Researcher: The target is a DUF177 domain-containing protein from the Terrabacteria group.

Target sequence: MYKNRVMPGSPGLRFNVAQLMKEGTGAVRNYEVEADLAKDFDDEDLEVVASLTGQVRFLRTGPHILATGVLETKIQKNCGRCLTSFTGPVRLELEEEFFPTLDVITGTVITQPPEIEAANLIDEQHMLDLSEVVRQELLVESDELLYCRPDCKGLCPHCGQDLNVGSCNCQDEIVDPRWANLQALRDD

Starting minibinder: DQRERERRALREIYRLSREHGISAKAIQAQRARVPTMRAERFLRIFRELLARGLWVDDGSAFDALVQ

Modelled complex:
């Protein structure tokens, strides 16, 4: 089985698919991925703290390529309840279609519909770049990783005590009767 | 299914935030303030704020539209 490594010194998520595009529907390429996203990504909103690793499979689906795979890494976040910095594992299950912009045989420009995002385009050198799809998927997974642990108790809203490690005797504010029914008027 | 719609909504939220220069951290902070809100509804409110040029990172405009 032939495995292509991502070339050193380039983004670990770029692949030359020219030869795959010359083959017929059903042709396959498999790649092992190891990318240093902390070094390669310049995204201030995404703190990747481990190598992105896994495998991707490119399947020729008529004029397009279907990229599938499982990639794993870790990101650093602050918990939405207790604000503690934590590292959360992230597992990406990719299923993305990629669209050529240049016919590999004829050299003819292929204009894709405007609803096809630039992230899903294969460039005129026949390079398939997973980078933006991976960035978007990491942000989605980061959004779903809100808390340091599922049972995090958070901070006391009055004194800031971390309720996971201690307690306090602060009392809850009594609900003002004028506002107690406001939520009941919403239709949502 | 509902999970697929949620994931598509989240990708669109972060695509739009990048397009408009809004940090993902500001988005995540607002999402943490409304943790039970589905991403599809968040996206609808977010689009409304973007169309009017009213997004602010502290969530005040978002909260006003949710009222």

Modeller: All structures and binding outcomes here are computed predictions rather than measurements.

Researcher: In what direction, if any, would Q67Y move binding?

Modeller: Predicted binding stays about level. Q67, at the binder's tail, only grazes target R186, and tyrosine finds no lasting partner. The starting design remains the incumbent.

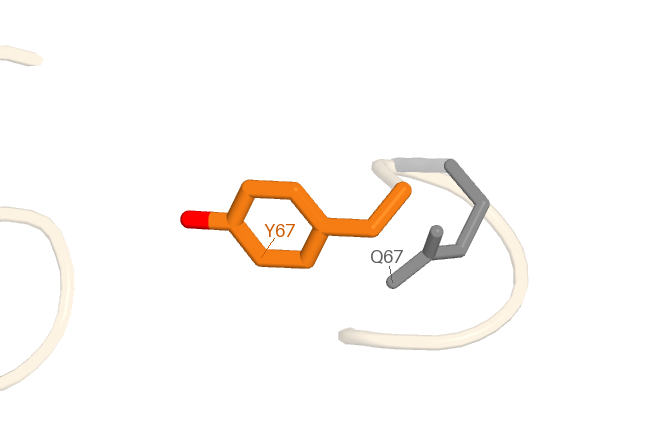
Q67Y overlaid in the new pose, old side chain gray and new orange, with no target residue (otherwise blue) near enough to draw. Each close-up shows one of several predicted models, with close polar atoms joined by dashes; the text goes by what most predictions agree on, which may be fewer bonds.

Researcher: Does V66H leave binding better or worse than the incumbent's?

Modeller: Neither; the predictions are about equal. A backbone hydrogen bond from this fourth-helix position to target R186 fades to a glancing contact. Other contacts shift too, and gains such as binder L65 against target L185 may compensate.

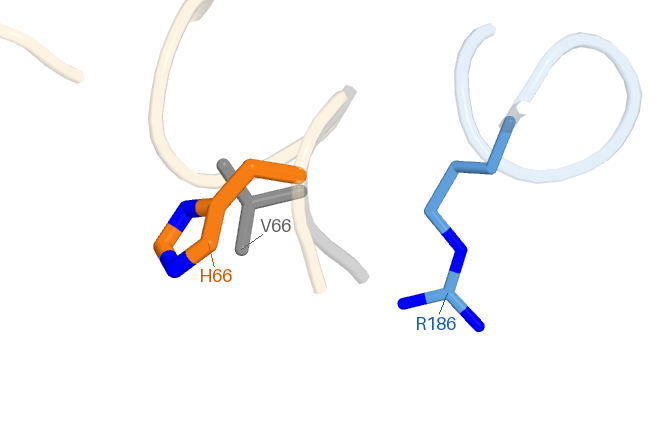
V66H overlaid in the new pose, with target R186.

Researcher: Is A24M enhancing, neutral or detrimental to affinity?

Modeller: Detrimental, as modelled. A24, in the binder's second helix, rests against target D45 and makes a backbone hydrogen bond with it. The variant cannot be placed reliably, perhaps because methionine needs more room.

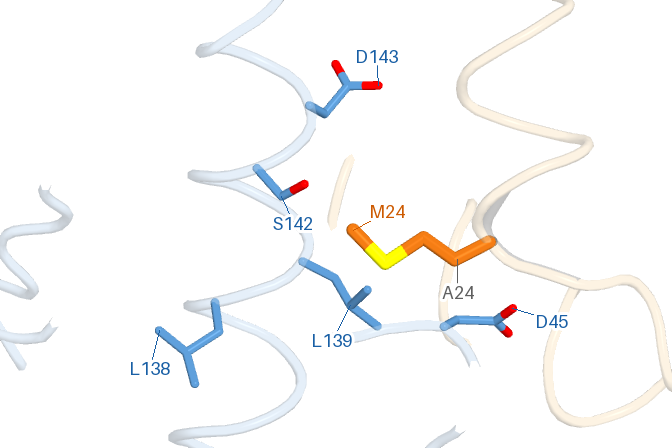
A24M on the earlier pose, with target D45, L138, L139, S142 and D143.

Researcher: Is binding enhanced by Q30A?

Modeller: No, it is predicted to diminish. Binder Q30, also in the second helix, has no stable target partner, yet alanine leaves the pose uncertain. The contacts don't explain this.

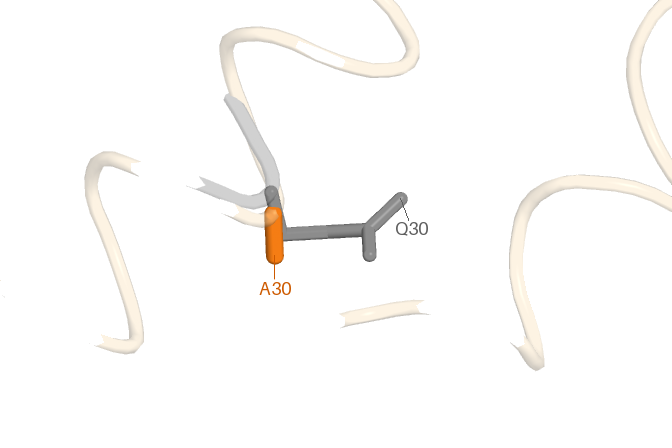
Q30A on the earlier pose, with no target residue near enough to draw.

Researcher: Does R15G make it bind better?

Modeller: Yes, predicted binding goes up, and this becomes the incumbent. R15, in the binder's first helix, only brushes target E117, and glycine has no persistent contact. Binder E12 also stops sitting near E117, possibly easing repulsion between the acids. But that pairing disappears with Q67Y and V66H too, without benefit, so it is at most a partial explanation.

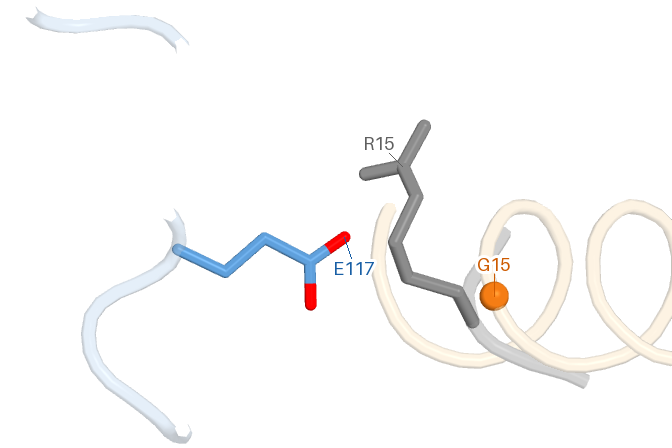
R15G with target E117.

Researcher: Does S23P leave affinity intact?

Modeller: No, computed affinity drops. Either residue, in the loop before the binder's second helix, just skims target D45, so contacts don't account for it. Proline's restricted backbone may suit this loop poorly.

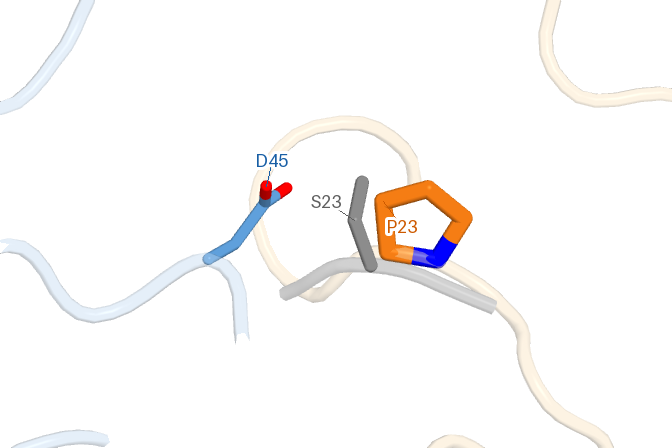
S23P overlaid in the new pose, with target D45.

Researcher: Which way would R18Y move binding?

Modeller: Downward, in the prediction. R18, on the binder's first helix, forms a salt bridge with target E132 while lying against target R135, despite their shared charge. Tyrosine cannot supply that bridge, which may be why the variant has no dependable placement.

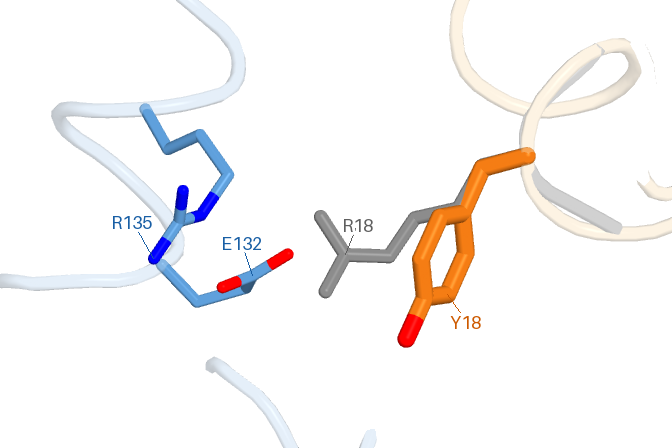
R18Y on the earlier pose, with target E132 and R135.

Researcher: Tell me whether Y14K binds better or worse than the incumbent.

Modeller: Far worse, as predicted. Y14, on the binder's first helix, lies against target L139 and D143 and hydrogen-bonds to D143. With lysine, no reliable pose emerges. A flexible positive side chain apparently cannot replace tyrosine, even beside an acid.

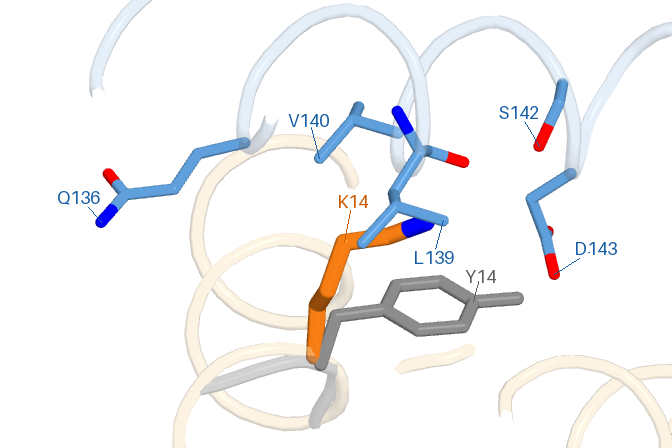
Y14K on the earlier pose, with target Q136, L139, V140, S142 and D143.

Researcher: How would you classify Y14F?

Modeller: Strongly detrimental to predicted affinity, with the pose again uncertain. Phenylalanine keeps the ring and removes only the hydroxyl, which suggests that the hydrogen bond to target D143 matters greatly.

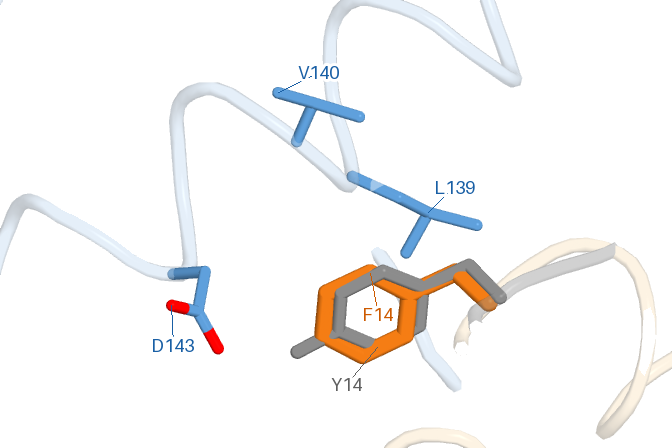
Y14F on the earlier pose, with target L139, V140 and D143.

Researcher: Does Y14N enhance binding?

Modeller: No, modelled binding is greatly diminished, and the complex is unresolved. Asparagine can form hydrogen bonds, but probably lacks the reach to target D143 and the surface to cover target L139. The position seems to need ring and hydroxyl together.

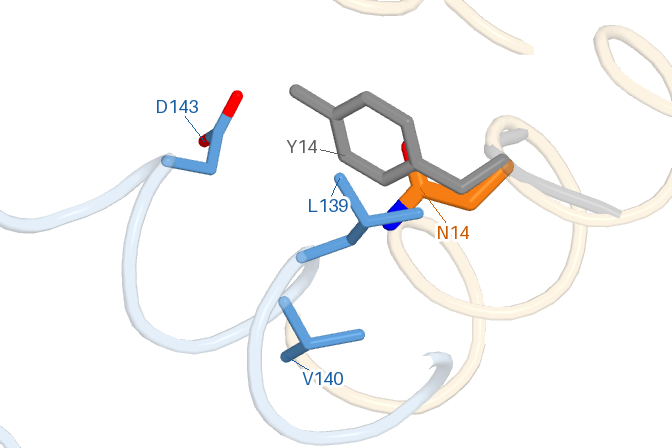
Y14N on the earlier pose, with target L139, V140 and D143.

Researcher: Does A32R make it bind better?

Modeller: Yes, expected binding rises, making R15G/A32R the incumbent. On the binder's second helix, alanine has no regular partner, while arginine lightly meets target L146. Binder R11 gains packing against target Q136 and E137, although binder A24 loses its hold on target D45 and binder E12 again nears target E117. The benefit may come from this wider resettling.

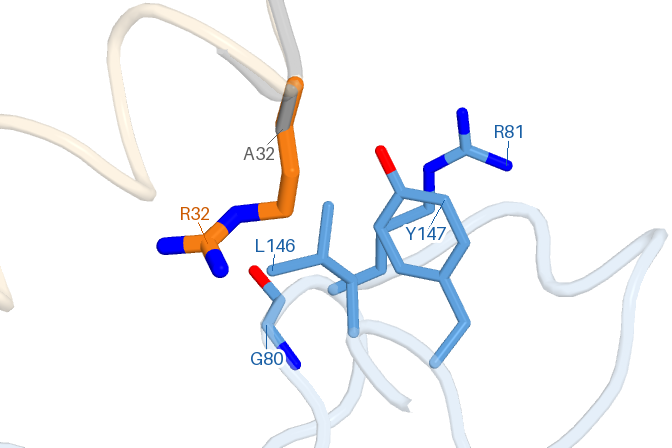
A32R overlaid in the new pose, with target G80, R81, L146 and Y147.

Researcher: Is affinity intact after Q28H?

Modeller: No, predicted affinity falls. In the incumbent's second helix, Q28 lightly touches target D45, L139, S142 and D143. Histidine keeps all but S142, so glutamine's flexible amide may be better at reaching that serine.

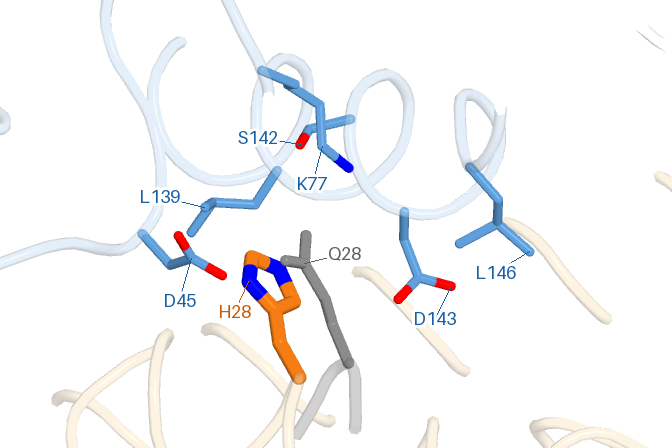
Q28H with target D45, K77, L139, S142, D143 and L146.

Researcher: In what direction, if any, does R32I take binding?

Modeller: Downward, by prediction. Isoleucine sits more firmly against target L146, and binder L10 gains contact with target D143, so the contacts don't explain the loss. Arginine's charge may better suit this generally acidic site, and it stays.

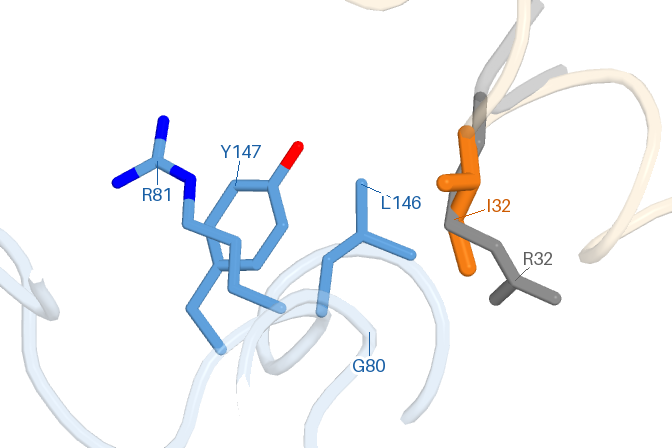
R32I with target G80, R81, L146 and Y147.

Researcher: Does V56S leave binding better or worse?

Modeller: Better, as computed, and the mutation joins the incumbent. Neither residue in this binder loop keeps contact with the target, but binder R8 gains a salt bridge with target E96. The effect is presumably indirect, by a route the contacts don't reveal.

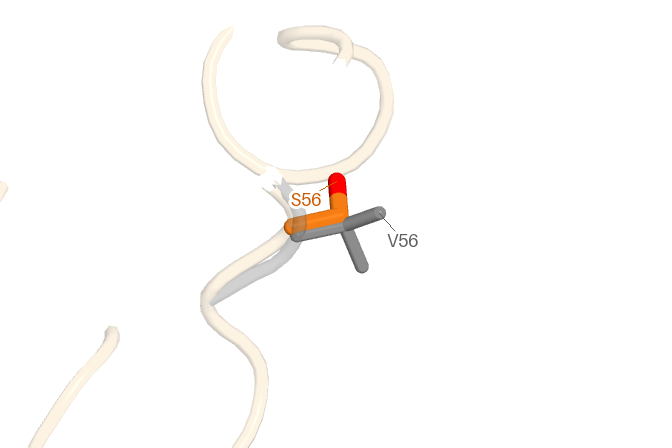
V56S overlaid in the new pose, with no target residue near enough to draw.

Researcher: Classify R18I: enhancing, neutral or detrimental?

Modeller: Severely detrimental in the prediction. Binder R18 now lies against target M7 as well as R135 and still bridges to target E132. The isoleucine variant has no trustworthy pose. As with tyrosine, losing the long, charged side chain is the likely cost.

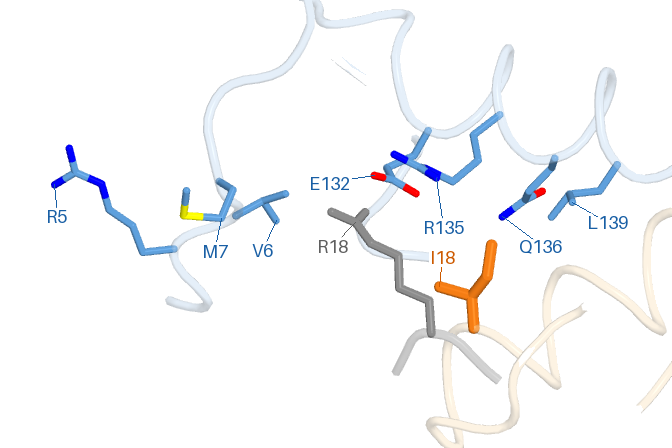
R18I with nearby target residues including M7, E132 and R135.

Researcher: Which design ranks best overall?

Modeller: R15G/A32R/V56S, which has a confidently modelled interface and is predicted to bind far better than the start.

Its sequence: DQRERERRALREIYGLSREHGISAKAIQAQRRRVPTMRAERFLRIFRELLARGLWSDDGSAFDALVQ

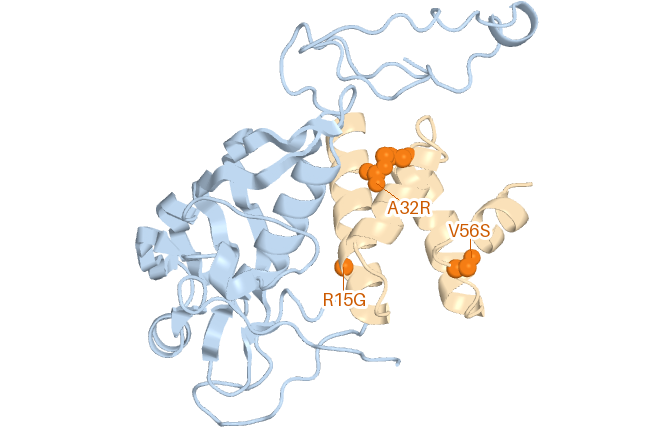
The whole final complex, target pale blue and binder pale orange, with the changes R15G/A32R/V56S as orange spheres.

Researcher: What does this target want from a binder?

Modeller: The predictions favor positive side chains facing the acids in and around the target helix running from E132 to D143. On the binder's first helix, R7 pairs with target E137 and E141, R8 with target E96, R11 with target E96 and E137, and R18 with target E132. Among these charges, binder L10 covers target V140, while binder Y14 meets target L139 and hydrogen-bonds to D143. The evidence is strongest for tyrosine at 14 and arginine at 18; the other roles rest on modelled contacts alone.

On the binder's second helix, the predictions favor a small alanine at 24, finally beside target L139, and glutamine at 28, which hydrogen-bonds to target S142. Binder R31 adds a salt bridge to target D143, and arginine at 32 outranks alanine and isoleucine. Away from steady contacts, glycine at 15 and serine at 56 are preferred, for uncertain reasons.

They disfavor removing the ring or hydroxyl at binder position 14, uncharged replacements at 18, proline at 23, methionine at 24, histidine at 28 and alanine at 30.